# Shaping a minibinder for a bacterial G/U mismatch-specific DNA glycosylase

The target, a bacterial G/U mismatch-specific DNA glycosylase: MQNRISSFPPIIDDHSRILILGSIPGIKSLEKQEYYAHPQNKFWKIIFELFGEELTMDYTEKINMLKKKQIALWDVIDSCERKGSLDSEIRNEEANQIIELLEKYPNVKTIFCNGGKSYKNLQKIIGNNFKTPFYLLPSTSPLHTISFERKFESWKLILNYL

The starting minibinder, 79 residues long: QSEELLENLSPEYKAAMKNEVEEGAEDFVDQQAEVLSEEEMFALFEQVIRENYGPYFGESLIEEFVEFARKVMEAKLAQ

In silico complex, binder last:
Amino acid sequence: MQNRISSFPPIIDDHSRILILGSIPGIKSLEKQEYYAHPQNKFWKIIFELFGEELTMDYTEKINMLKKKQIALWDVIDSCERKGSLDSEIRNEEANQIIELLEKYPNVKTIFCNGGKSYKNLQKIIGNNFKTPFYLLPSTSPLHTISFERKFESWKLILNYL
Amino acid sequence: QSEELLENLSPEYKAAMKNEVEEGAEDFVDQQAEVLSEEEMFALFEQVIRENYGPYFGESLIEEFVEFARKVMEAKLAQ
Repeated sequence: MQNRISSFPPIIDDHSRILILGSIPGIKSLEKQEYYAHPQNKFWKIIFELFGEELTMDYTEKINMLKKKQIALWDVIDSCERKGSLDSEIRNEEANQIIELLEKYPNVKTIFCNGGKSYKNLQKIIGNNFKTPFYLLPSTSPLHTISFERKFESWKLILNYL
Repeated sequence: QSEELLENLSPEYKAAMKNEVEEGAEDFVDQQAEVLSEEEMFALFEQVIRENYGPYFGESLIEEFVEFARKVMEAKLAQ
């Protein structure tokens, strides 16, 4: 078996106005087959708190909340290997077709990168003609050690684009 | 979440964990290198790993990820 990590399908519909991009799924997310599944990952807490909603444990309700608020999710990397010919370099990795997704969903006007790895990977795959604004947000990972309050304050930016 | 501790990981899961650790370690150096010594950064980030992933992994796996984090931070500091 290859040492490949595969990302999830995008969560998106025709009403989505922003796209939040991670880099690749984390270990707890792979285990549960859910975006941002680590209990200490602050993504869901941040999103629900931004809209004054009580955080749920039900993943289907989490997804419904994103769609209601016109927020799409994906990751920049479709799949990658740590060993073999598809190493860590983004140009030789199987990146998700971000440009094609944006063409299909033209109401998405702004991208927010969840963490620096996502931001750098997106920069590697876009060309000079890329028109969609994209912004870096502090990673929601528990390994990104700034406080919840600092992450939340930065993440408020997304409200300006909904 | 406070279930059975994992003693081994598939290659896919190990790669996912190393990617999380690498990003976190690089961020930690960016945040702290002007304030903390190298050894202080290593010790504090080890604690971060143990607090957030120790409930899920056996000690041998945790030590592997801590050593990987140290190597990432050393490489980042050398840039």

The site is made mostly of loops. Binder helix 1 runs from the target's N-terminus and its I27 and L30, past K117, to H144 and T145. Binder helix 2 meets target K28, H38 and L143.

Every structure and outcome here is computed, and none has been checked by experiment. Each candidate is made from the parent sequence, meaning the best design so far, and compared with it. Mutations are always in the binder.

## Along helix 1

Is the A15->I candidate predicted to bind better than the parent sequence, worse, or the same? Better. Binder A15 touches only target R82, while isoleucine also reaches target N3, I5 and E81. The larger nonpolar side chain probably fills space that a methyl group leaves open. This mutation is carried forward.

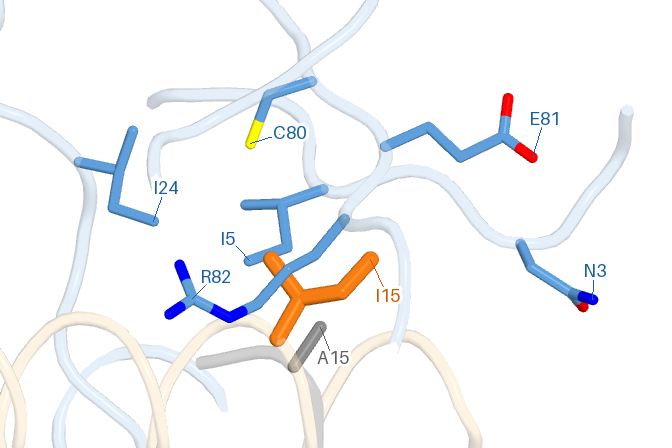
A15->I beside target N3, I5, E81 and R82, with the old side chain gray, the new one orange and target residues blue. In every panel, a dashed line is a polar contact in that particular model; a bond that most other predictions lack is treated as absent in the text.

After D27->E/Q31->V/P55->E, how well is the binder expected to bind? Probably less well than before. Binder position 27 keeps its hydrogen bond to target H144. Valine at binder position 31 still rests against target I146 but gives up glutamine's hydrogen bonds to target H144 and T145. Binder position 55 has no lasting contact either way. These mutations cannot yet be told apart, and the parent sequence stays.

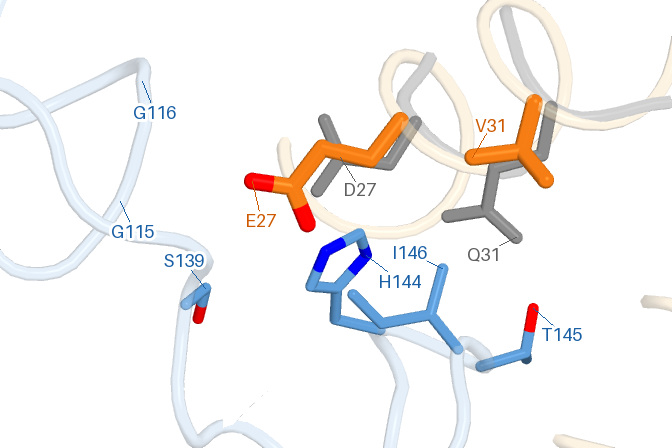
D27->E/Q31->V near target H144, T145 and I146.

Would D27->E alone make a stronger or a weaker candidate? Weaker, the prediction suggests. Both acids lie against target H144 and hydrogen-bond to it, so the contacts do not explain the drop. Glutamate's extra length may make the same bond harder to arrange. This mutation could account for the previous result too.

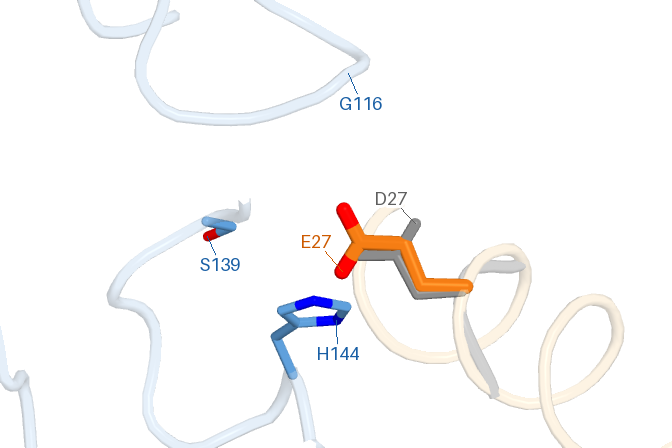
D27->E with target G116, S139 and H144.

Is E12->M/I15->T/A16->Y modelled as better, worse, or the same? Far worse. The binder shifts on the target. Its position 12 trades target I5 for I90, and its position 16 trades target I27 for I24. Binder T15 only grazes target I90, keeping none of isoleucine's contacts. Lost nonpolar packing or the bulk of tyrosine could be responsible, but neither is tested alone.

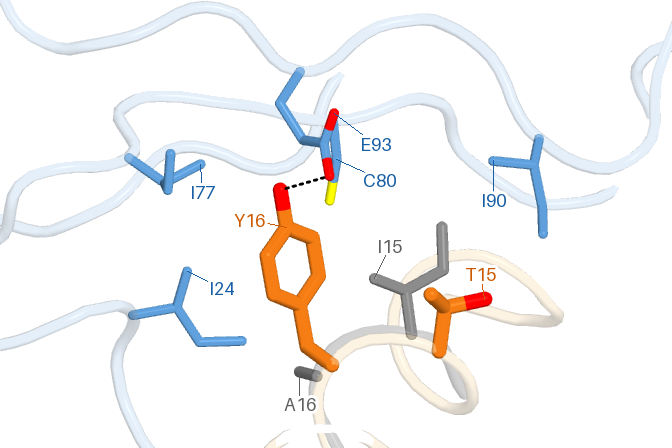
I15->T/A16->Y near target I24, C80 and I90, with the old binder laid onto the new pose.

## The patches around target L143 and I27

After D27->E/V48->D/K71->R, what happens to predicted binding? It falls sharply, and the binder can no longer be placed reliably. In the parent sequence, V48 sits against target L143 and T145, while binder K71, in helix 3, makes no steady contact. Burying a charge against leucine is plausibly costly, although the unfavorable D27->E is also present.

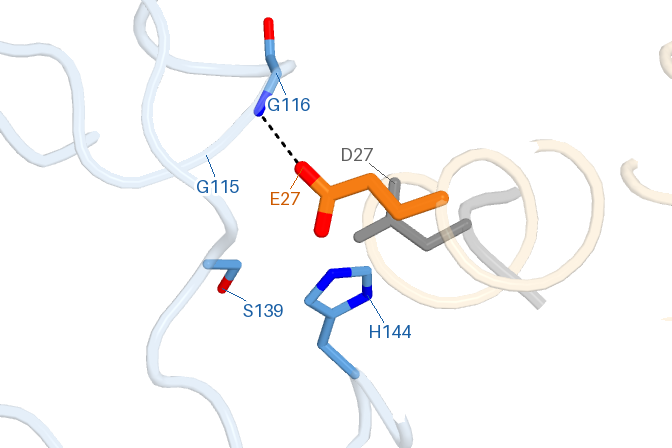
D27->E beside target G115, G116, S139 and H144.

Would Y13->L strengthen or weaken predicted binding? It seems to weaken it greatly. Binder Y13, in helix 1, spans target I27 and L30, whereas leucine reaches only L30. The binder moves, and its L9 and P11 lose target I27 and N3, respectively. The broad aromatic ring probably holds this end of the helix in place in a way that a smaller nonpolar group cannot.

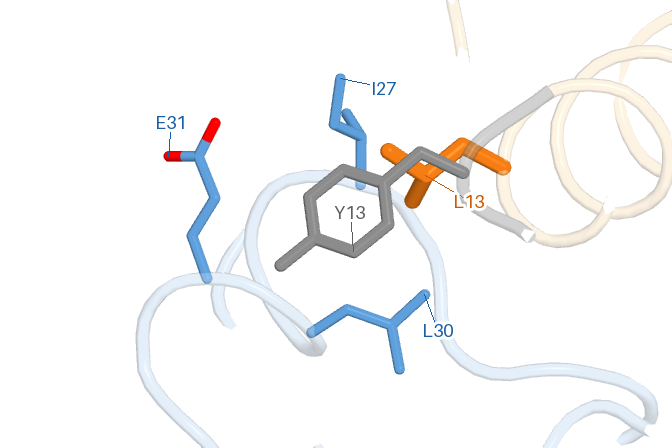
Y13->L with target I27, L30 and E31.

Does E23->K/F45->Y/V48->H come out better, worse, or the same in the prediction? Far worse, with no dependable arrangement of the complex. In the parent sequence, E23 hydrogen-bonds to the backbone of target G116 and K117, and binder F45 and V48 cover target L143. The candidate reverses a charge beside a target lysine and adds polar groups to a nonpolar patch. Any of these changes might contribute.

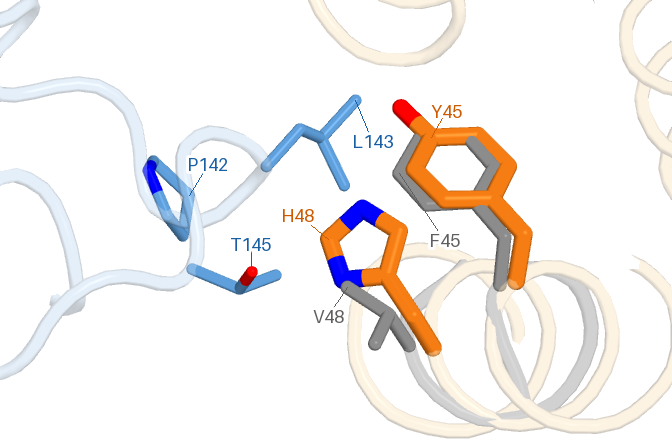
F45->Y/V48->H near target P142, L143 and T145, with the candidate laid onto the earlier design's pose.

After I49->L, how well is the binder expected to bind? Probably about as well as before. Binder I49, in helix 2, just brushes target L143, and leucine makes fuller contact. Elsewhere, binder Y53 gains target I27 while binder I15 loses target E81 and R82. The gains and losses may cancel, and the parent sequence keeps I49.

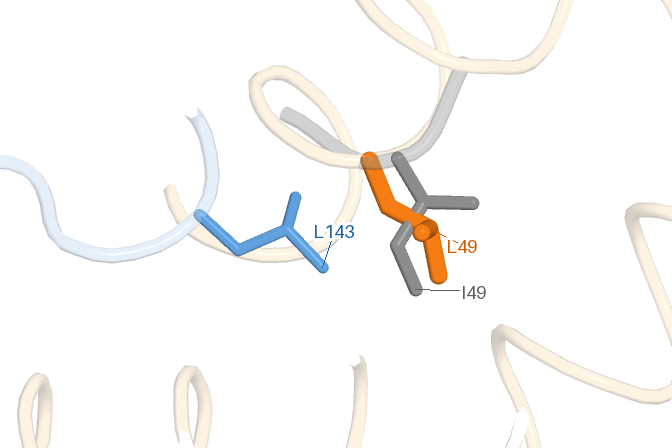
I49->L beside target L143.

## Charged and polar positions across the interface

Would K18->Y make a stronger or a weaker candidate? Neither, as the two are predicted to be about equivalent. Lysine and tyrosine both lean on target R82 from helix 1, suggesting that either a long chain or a ring can supply this contact. Binder K18 stays.

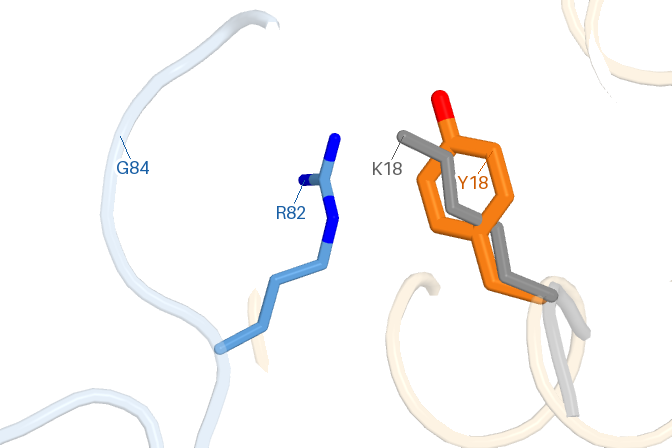
K18->Y with target R82 and G84.

Is E20->F computed to be better than the parent sequence, worse, or the same? Far worse. Binder E20 lies against target G26 and hydrogen-bonds to the backbone of target I27. Phenylalanine keeps the G26 contact but cannot form that bond, and binder A16 and M17 also lose target I27. The carboxylate appears to pin helix 1 where its neighbors can pack.

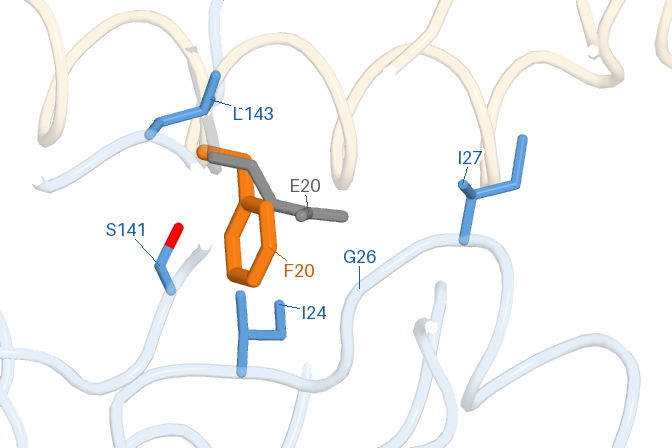
E20->F near target I24, G26 and I27.

After E22->K, how well is the binder predicted to bind? Probably far less well. Binder E22 forms salt bridges with target R82 and K117, whereas lysine finds no steady partner. The neighboring binder E23 also stops packing against target K117. The likely cause is that attraction to these positive side chains becomes repulsion.

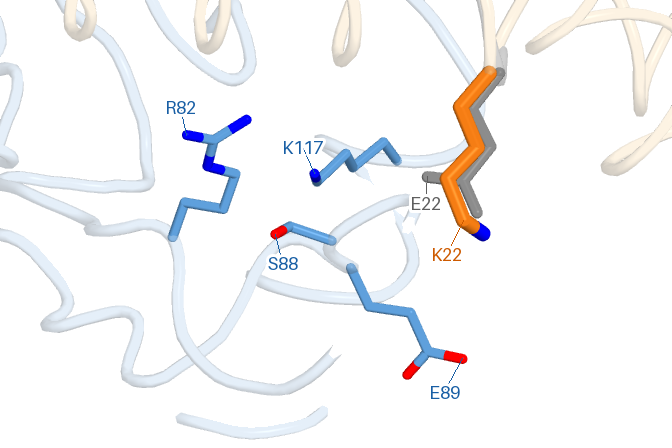
E22->K with target R82, S88, E89 and K117.

Would Y56->S give a stronger or a weaker candidate? Weaker, by the prediction. Binder Y56, in helix 2, rests against target K28, and serine replaces that packing with a hydrogen bond. A ring lying along lysine's hydrocarbon stem may be worth more than a polar bond for which water competes.

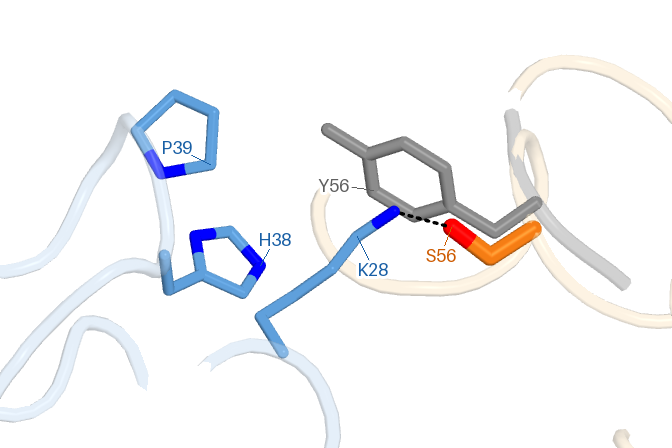
Y56->S beside target K28, H38 and P39.

Is E26->R expected to bind better, worse, or the same? Far worse. Neither residue at this helix 1 position touches the target steadily, so direct contacts offer no explanation. Elsewhere, binder E22 loses its salt bridge to target K117, and binder P11 and F45 lose target N3 and L143, respectively. Reversing the charge may unsettle the acidic stretch of the helix.

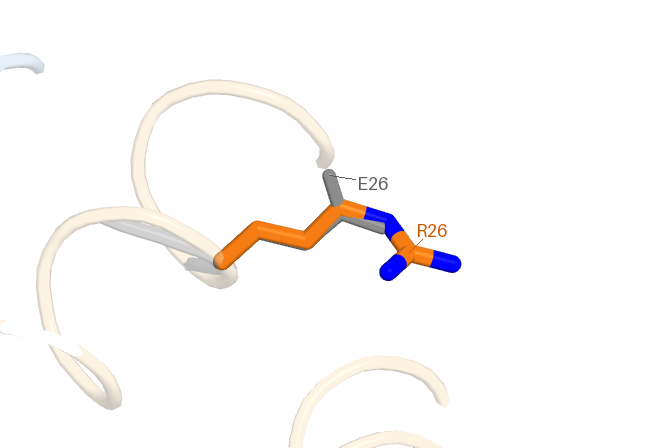
E26->R, with the old binder laid onto the new pose and no target residue close enough to draw.

## Around target H144, T145 and I146

After L6->I/K18->S/D27->E, how well does the modelled binder bind? Probably less well than before. Binder position 6, in a loop, still has no steady contact, and binder S18 still touches target R82. Binder E27 bonds to the backbone of target G116 as well as to H144, and binder E64 and F68 pick up target L86. Added contacts thus need not improve a prediction. The result fits that of D27->E alone, though the other mutations may matter.

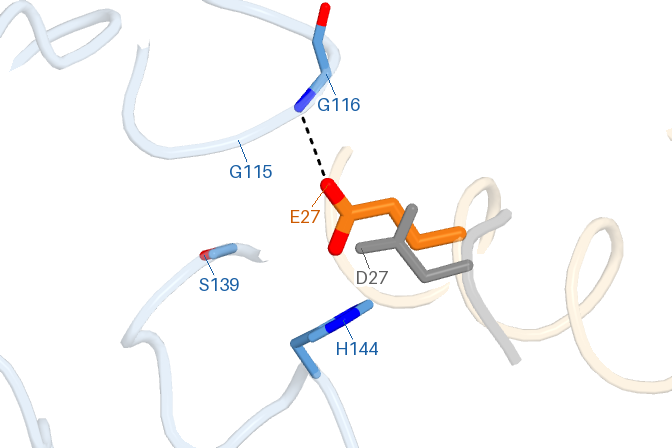
D27->E near target G115, G116, S139 and H144.

Would Q31->V/Q32->N/R70->K make a stronger or a weaker candidate? Stronger, the prediction suggests. Binder V31 keeps contact with target I146 while shedding the hydrogen bonds to target H144 and T145. Binder N32 lightly brushes target T145, where Q32 has no steady contact, and binder position 70, in helix 3, has none either way.

Valine may suit the nonpolar I146, and its earlier poor showing may reflect the accompanying D27->E. No candidate isolates it, however, so the credit belongs to the set, and all three mutations are carried forward.

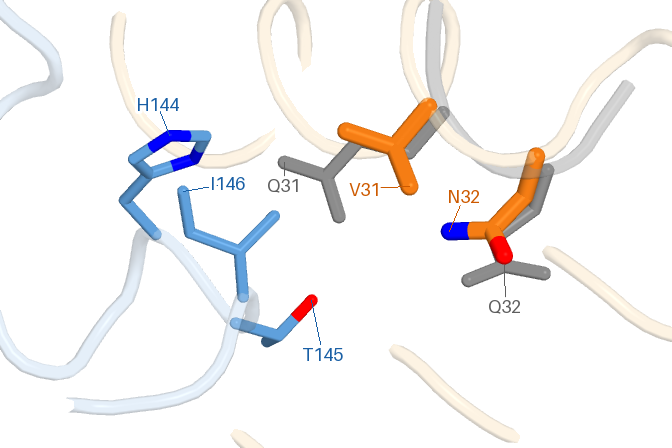
Q31->V/Q32->N with target H144, T145 and I146.

## The whole interface

The best design carries A15->I/Q31->V/Q32->N/R70->K. It is predicted to bind far better than the starting design, and its interface is modelled with confidence.

Its sequence: QSEELLENLSPEYKIAMKNEVEEGAEDFVDVNAEVLSEEEMFALFEQVIRENYGPYFGESLIEEFVEFAKKVMEAKLAQ

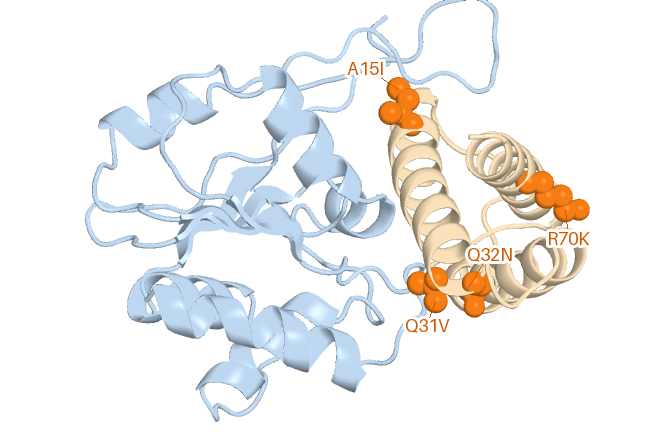
The final complex, with the target pale blue, the binder pale orange and side chains that differ from the start as orange spheres.

The predictions favor nonpolar packing around an acidic middle in helix 1. At one end, they prefer binder Y13 against target I27 and L30, and isoleucine at binder position 15 near target I5. At the other, binder V31 meets target I146 and is favored in company with N32 and K70. Helix 2 presents F45, V48 and Y53 to target L143, and its Y56 is preferred to serine beside target K28.

In the middle, the predictions favor keeping binder E20 at the backbone of target I27, binder E22 and E23 by target K117, and the short binder D27 at target H144. Binder position 18 tolerates tyrosine, and position 49 tolerates leucine.

They disfavor positive charge at binder positions 22 and 26, leucine at 13, phenylalanine at 20 and a longer acid at 27. Charged or polar replacements for binder V48 also look risky, though that evidence comes only from combined mutations.